User: What is the target, and where does the binder sit?

Reply: The target is a bacterial enoyl-CoA hydratase. The binder, a nanobody, sits on a patch of loops and short helices that mixes acidic side chains with threonines, prolines and other small or nonpolar residues. Every structure and binding outcome here is computed, not measured.

User: These are the sequences.

Target: MSGPVRIDRRGDVVVWTLDNPATRNAISDPETITALEDAIAEADHDLGVRVAILTAAGPAFSSGGNIKDMRDRTGMFGGSPAELYRNYRHGIQRIPKALYYCEVPTIAAVNGPAVGAGCDVAMMCDIRIASTTATFAESFVRVGIVPGDGGAWLLSRAIGPARAAEMAYTGEPVDAATALEWGLISAVVEPELLLESAHTLATRIARQPPHALRMTKRLLRSAENHSLDGILDLSAAMQAAAHHTADHAEAVAAMLSRREPRFTGT

Starting nanobody: QVQLAESGGGLVQPGGSLRLSCSASGGTGRLVSMGWYRQAPGKQRELVASILNGKRGTTNYADSVKGRFTISRDNVEKRVYLEMNNLKPEDTAVYYCNARHRGERYWGQGTQVTVSS

Backbone model:
Amino acid sequence: MSGPVRIDRRGDVVVWTLDNPATRNAISDPETITALEDAIAEADHDLGVRVAILTAAGPAFSSGGNIKDMRDRTGMFGGSPAELYRNYRHGIQRIPKALYYCEVPTIAAVNGPAVGAGCDVAMMCDIRIASTTATFAESFVRVGIVPGDGGAWLLSRAIGPARAAEMAYTGEPVDAATALEWGLISAVVEPELLLESAHTLATRIARQPPHALRMTKRLLRSAENHSLDGILDLSAAMQAAAHHTADHAEAVAAMLSRREPRFTGT
Amino acid sequence: QVQLAESGGGLVQPGGSLRLSCSASGGTGRLVSMGWYRQAPGKQRELVASILNGKRGTTNYADSVKGRFTISRDNVEKRVYLEMNNLKPEDTAVYYCNARHRGERYWGQGTQVTVSS
Repeated sequence: MSGPVRIDRRGDVVVWTLDNPATRNAISDPETITALEDAIAEADHDLGVRVAILTAAGPAFSSGGNIKDMRDRTGMFGGSPAELYRNYRHGIQRIPKALYYCEVPTIAAVNGPAVGAGCDVAMMCDIRIASTTATFAESFVRVGIVPGDGGAWLLSRAIGPARAAEMAYTGEPVDAATALEWGLISAVVEPELLLESAHTLATRIARQPPHALRMTKRLLRSAENHSLDGILDLSAAMQAAAHHTADHAEAVAAMLSRREPRFTGT
Repeated sequence: QVQLAESGGGLVQPGGSLRLSCSASGGTGRLVSMGWYRQAPGKQRELVASILNGKRGTTNYADSVKGRFTISRDNVEKRVYLEMNNLKPEDTAVYYCNARHRGERYWGQGTQVTVSS
């Protein structure tokens, strides 16, 4: 095992595992940022990948930014304010952008504490499921900084503005049972069942044709920034394309014949 | 600190039933889940069933016990039950109550379940 992000492929499903035990899977270093961005891009460009799972090794999901680097003003946290701005834009913020804009449906399988940027990264996935050991914290205020990696934008969309404000202003961790009740995550399982549960969900998604999946994700993401009429217009154009795929024809034929469809990505 | 007390183990013939009970005491704040693990001789401790705190009461079961075992919680809470039906010799193990509080795991002392003729 080498590098801070492990990539495991099983058929139509890829698993990205954060594996940086020295820092509890911090994601602020250039090697991790590049490795994760490259893994996402590889999956994005491979139509054979229908679903991606993001998880982590060890007891934590991600500690977010490296606190020692903040204390010492090293790594991305060094330099002038102008340099810090660029380090964010051209460094750690590549991760939430890559996840958000990736065409592949993504599942975060949250195995433990997801803190700061780590919480933001989990939110950037389409779907989140968690183990009972998971906690979610928008802890930025506790170290005197702000939600920098997408949380300010996504948190209220996930759980509503009042709960988002409570999380962001206190920086306090939210446990898995509360996260489920608030709608931050869609399922909770014991840690021993987490990866199997993520794979079961991924398999249910992966039975579907990849072009339709990717267009559906694009529509769901675009809707966050469009009027109803704008999304209907975009969806009409995507429907026109989708009706002319071989997979659409296969789906209809299989349904009429009461058999399982076999999708090829065409 | 959370303290757990199990009861209900014993000897039963194959095809029989048992009901385990566990009560939690001590500690402050909210439990995330309660449940049952088991450990057969020479094997590692494994999940049997758990029930999540909260309105939904979402349950999790190991594949080996689905359809035969049912976990439940009384409405006043801090007590969970495991109804074990259609017991098999493979279910023979020490059964441990488990609770999670803020990610920390707490264990009971265990209760023996033996399924044999």

Numbering runs sequentially along each chain, not by an antibody scheme. The first trial changes binder Gly29 to Ser in CDR1, where the glycine has no lasting target contact. What happens?

Reply: The change is predicted to be advantageous, and this design becomes the reference that further changes build on. Ser29 also stays clear of the target, so contacts do not explain the gain.

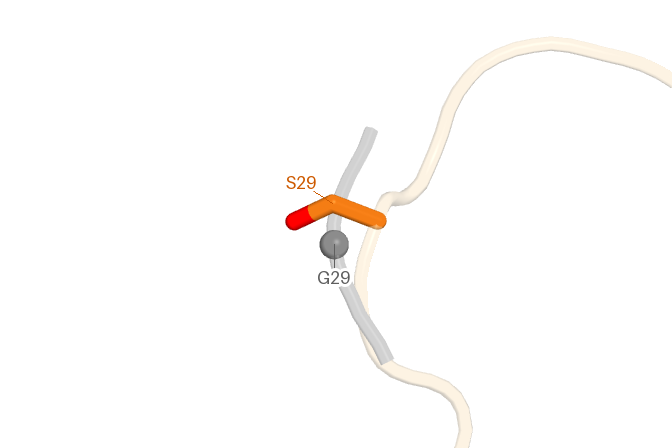
Gly29 to Ser, with no target residue near enough to draw; close-ups show old side chains gray, new ones orange and target residues blue. Throughout, dashed lines are the polar contacts of just the one model drawn; some don't hold up in repeat predictions, and the text doesn't count them.

User: What about Arg100 to Trp in CDR3? The arginine forms a salt bridge with target Glu190, hydrogen bonds to Thr132 and rests against Thr133 and Pro191.

Reply: That is predicted to be severely damaging, and Arg100 stays. No reliable binding arrangement emerges, probably because a rigid, neutral ring cannot replace a flexible, charged partner for Glu190.

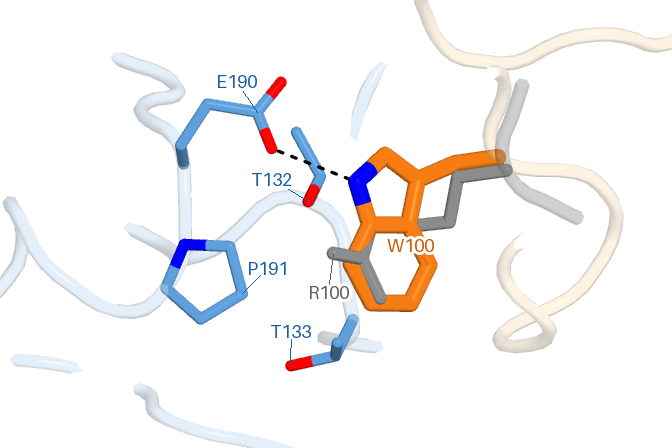
Arg100 to Trp, with target Thr132, Thr133, Glu190 and Pro191.

User: Ser33 in CDR1 hydrogen bonds to target Glu190. How does Ser33 to Leu fare?

Reply: The variant is predicted to bind far worse and is dropped. Its placement is uncertain, but leucine has no hydroxyl to offer Glu190 and may be too large.

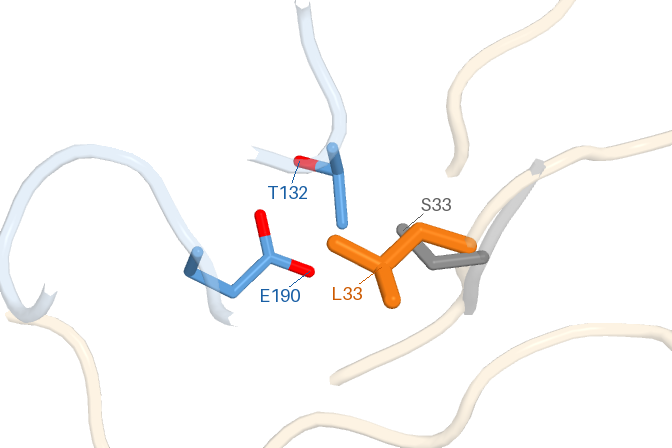
Ser33 to Leu, laid onto the earlier pose, with target Thr132 and Glu190.

User: And Ser33 to Glu, replacing that same hydrogen-bond donor?

Reply: This too is predicted to be very damaging, so serine remains. The complex has no dependable geometry; a longer, negative side chain would plausibly crowd and repel the target's Glu190.

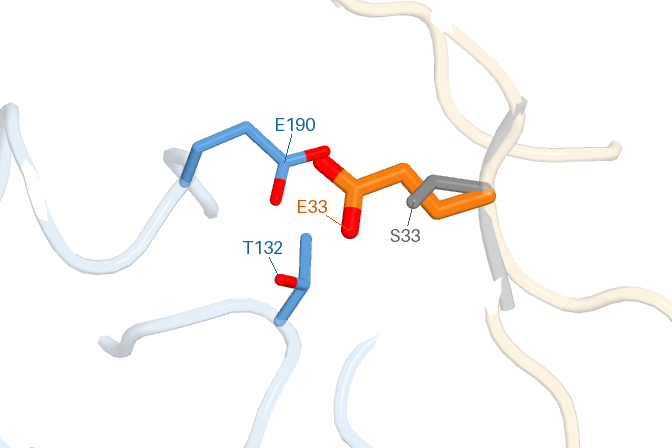
Ser33 to Glu, laid onto the earlier pose, with target Thr132 and Glu190.

User: Gly103 in CDR3 only grazes target Thr133. What does Gly103 to Gln do?

Reply: Better binding is predicted, making this the new reference. Gln103 lies against Thr133 and hydrogen bonds to the backbone of target Pro59. Its length and amide tip probably reach a partner that glycine cannot.

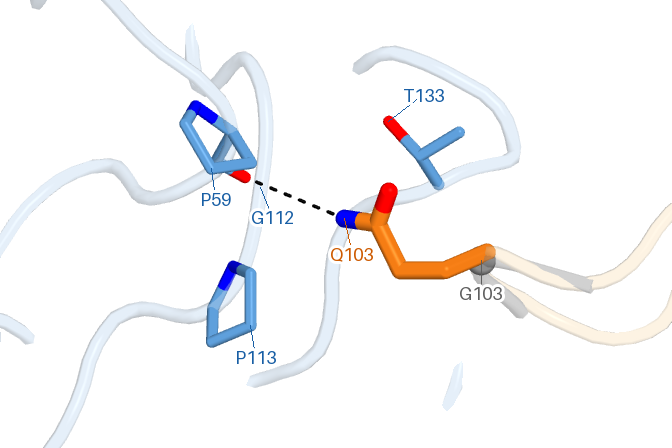
Gly103 to Gln, with target Pro59, Gly112, Pro113 and Thr133.

User: What about Ser33 to Phe, again at the hydrogen bond to target Glu190?

Reply: The variant is predicted to bind much worse and is set aside. It cannot be placed with confidence. As with leucine, added bulk and the missing hydroxyl are the likely causes.

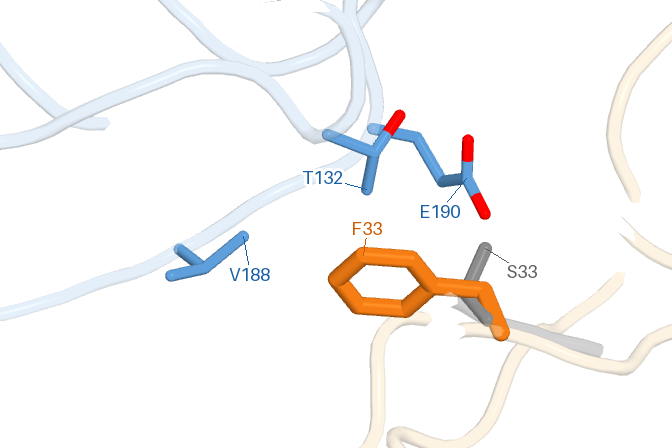
Ser33 to Phe, with target Thr132, Val188 and Glu190.

User: Arg56 in CDR2 leans on target Leu180. How does Arg56 to Glu turn out?

Reply: It is predicted to be tolerated, with no real gain, so the reference keeps arginine. Glu56 makes no persistent contact, suggesting that neither the Leu180 contact nor the charge here matters much.

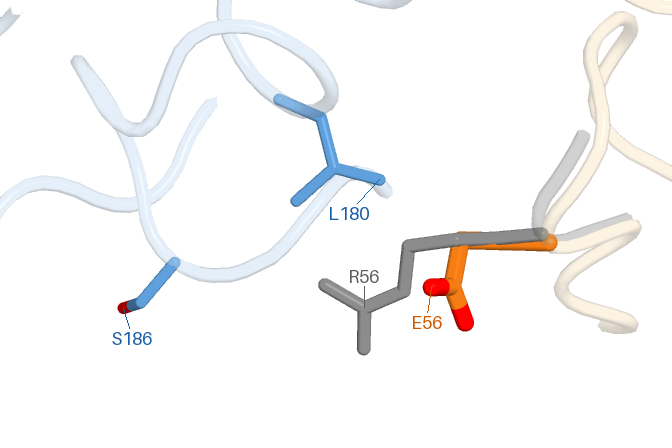
Arg56 to Glu, with target Leu180 and Ser186.

User: The next trial combines Gly54 to Thr in CDR2 with Arg105 to Gln in CDR3. The glycine has no regular contact, while the arginine forms a salt bridge with target Glu192.

Reply: Together they are predicted to be advantageous, and both enter the reference. Thr54 settles against target Ala177 and Glu181, while Gln105 loses the salt bridge. Binder Ile-sized neighbor Leu52 also loses touch with Ala177, and Gln103 stops resting on Thr133. The threonine's added surface may outweigh these losses, but neither change is tested alone.

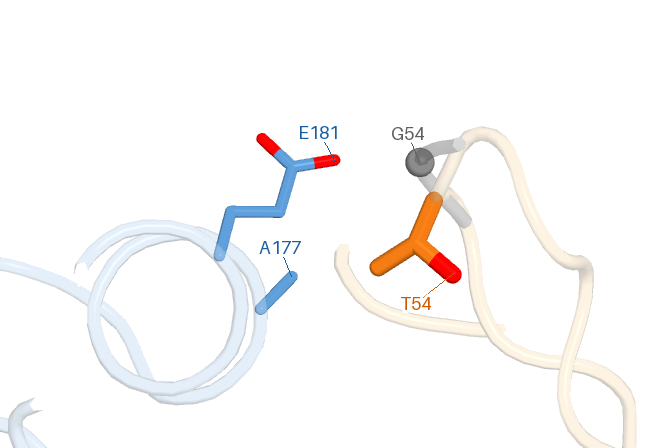
Gly54 to Thr, with target Ala177 and Glu181.

User: Leu52 in CDR2 now touches only target Val188. What about Leu52 to Tyr?

Reply: The change is predicted to be highly damaging and is not kept. No convincing complex forms, perhaps because the long aromatic side chain outgrows the space beside Val188.

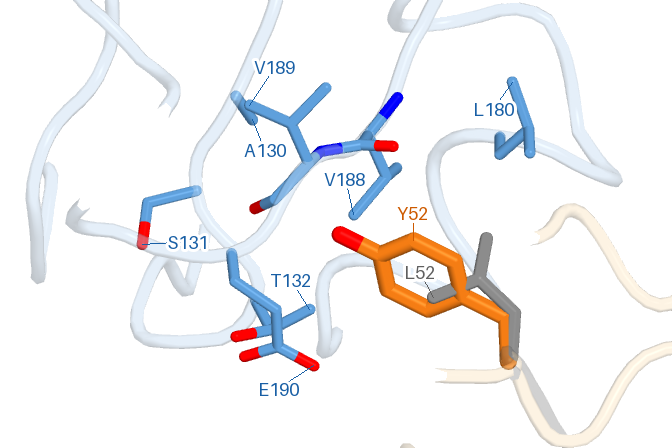
Leu52 to Tyr, laid onto the earlier pose, with nearby target residues including Thr132, Leu180, Val188 and Glu190.

User: Ser50 in CDR2 sits against target Glu190 and hydrogen bonds to it. What does Ser50 to Asn do?

Reply: Far worse binding is predicted, so Ser50 stays. Asn50 preserves both interactions, while binder Asn60 trades its contact with target Leu193 for a hydrogen bond to the Val188 backbone. The larger amide may nudge the interface, though these contacts hardly explain so large a loss.

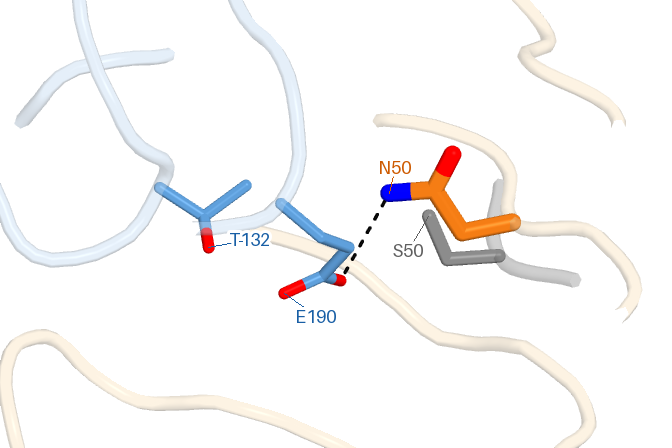
Ser50 to Asn, with target Thr132 and Glu190.

User: And Leu52 to Ile, at the contact with target Val188?

Reply: This design is predicted to bind better and takes over as the reference. Ile52 touches both Val188 and Ala177. Isoleucine is the size of leucine but branches nearer the backbone, which probably suits this nonpolar patch.

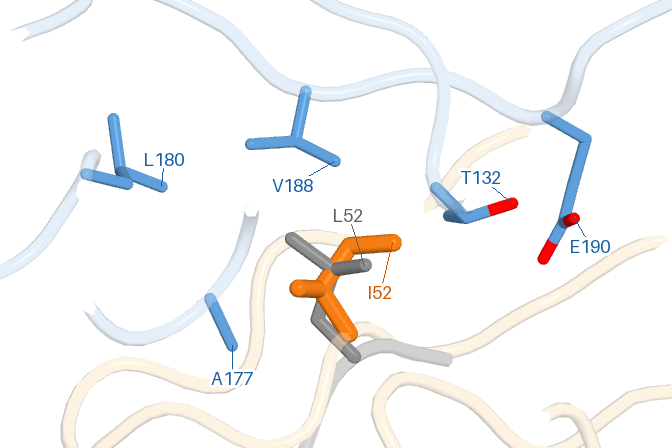
Leu52 to Ile, with target Thr132, Ala177, Leu180, Val188 and Glu190.

User: What about Ser33 to Ala, in place of the hydroxyl bonded to target Glu190?

Reply: It is predicted to be damaging, though less so than the larger replacements, and is discarded. Ala33 merely brushes Thr132 and Glu190. Since alanine adds no bulk, the hydrogen bond itself appears to count.

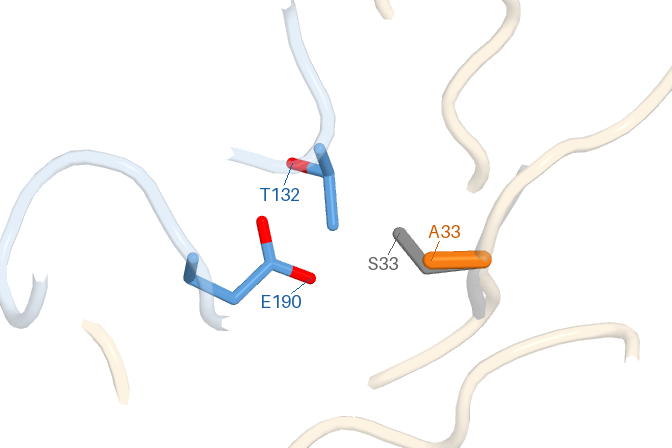
Ser33 to Ala, with target Thr132 and Glu190.

User: Now Arg30 to Lys in CDR1 comes with Ile52 to Asn. In this reference, Arg30 skims target Asp175, and Ile52 rests on Ala177 and Val188.

Reply: The pair is predicted to bind far worse, and neither is retained. Lys30 still skims Asp175, while Asn52 leaves Ala177 and scarcely reaches Val188. Binder Thr54 gains contact with target Leu180, but binder Lys55 loses its backbone hydrogen bond to Glu181. A polar amide on a nonpolar patch is a plausible cause, although the two changes cannot be separated.

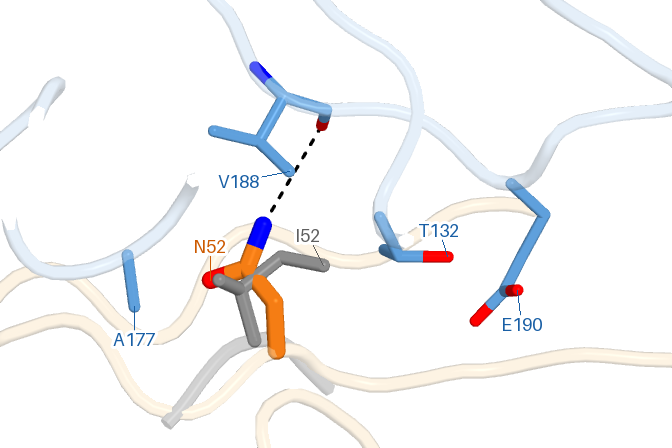
Ile52 to Asn, with target Thr132, Ala177, Val188 and Glu190.

User: Arg56 now has only a glancing contact with target Glu181. How does Arg56 to Lys fare?

Reply: The change is predicted to be neutral, leaving the reference as it is. Like glutamate here, lysine makes no lasting contact, so the position seems peripheral.

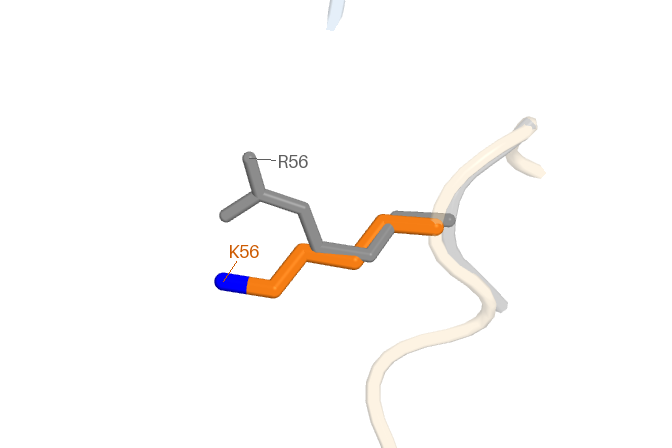
Arg56 to Lys, with no target residue near enough to draw.

User: And Ser33 to Asn, at the hydrogen bond to target Glu190?

Reply: It is predicted to be strongly damaging and is left behind. Asn33 keeps the hydrogen bond and adds contact with target Thr132, while binder Gln103 loses its bond to Pro59 and meets Pro113 instead. Across the replacements, position 33 seems to need both small size and a hydrogen-bond donor.

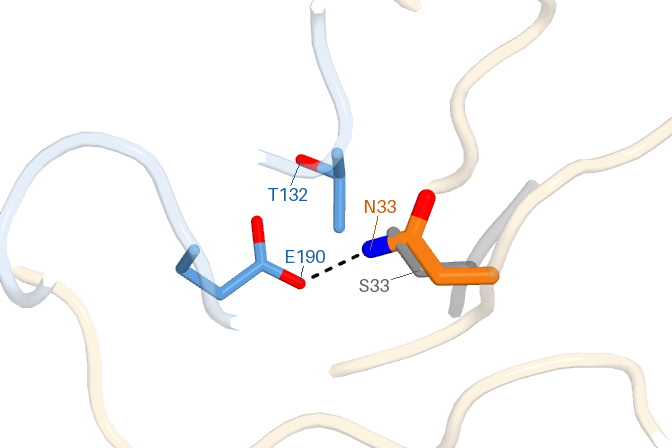
Ser33 to Asn, with target Thr132 and Glu190.

User: Which design is best overall?

Reply: The one carrying Gly29 to Ser, Leu52 to Ile, Gly54 to Thr, Gly103 to Gln and Arg105 to Gln. It is predicted to bind far better than the start, with a confidently modelled interface.

Its sequence: QVQLAESGGGLVQPGGSLRLSCSASGGTSRLVSMGWYRQAPGKQRELVASIINTKRGTTNYADSVKGRFTISRDNVEKRVYLEMNNLKPEDTAVYYCNARHRQEQYWGQGTQVTVSS

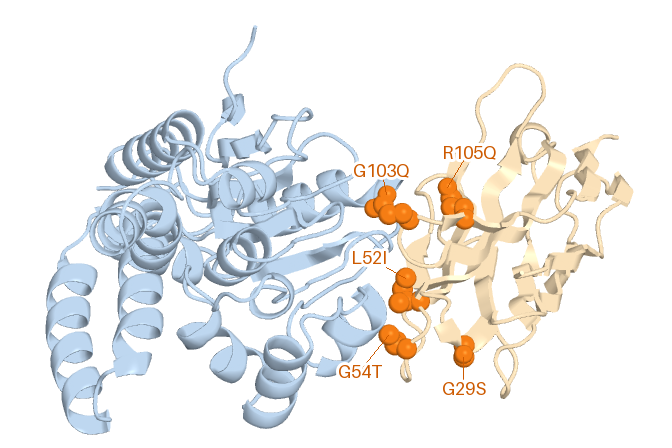
The final complex, with the target pale blue, the binder pale orange and the changed side chains as orange spheres.

User: What does this target want from a binder?

Reply: The predictions favor surrounding target Glu190 with small hydroxyls at binder positions 33 and 50 and an arginine at 100. They favor a branched aliphatic residue at 52, preferably isoleucine, against target Ala177 and Val188, and a glutamine at 103 reaching toward Pro59 and Thr133. Thr54 is favored together with Gln105, while Ser29 helps for no evident reason.

The binder's framework also contributes in the model, though it is not varied: Tyr37 bonds to target Glu192, and Leu47 and Asn60 rest on Leu193. Position 56 accepts either charge.

The predictions argue against enlarging either serine beside Glu190, even when its hydrogen bond survives, against removing the hydroxyl at 33, and against aromatic rings at 52 or 100. A polar residue at 52 is probably best avoided too.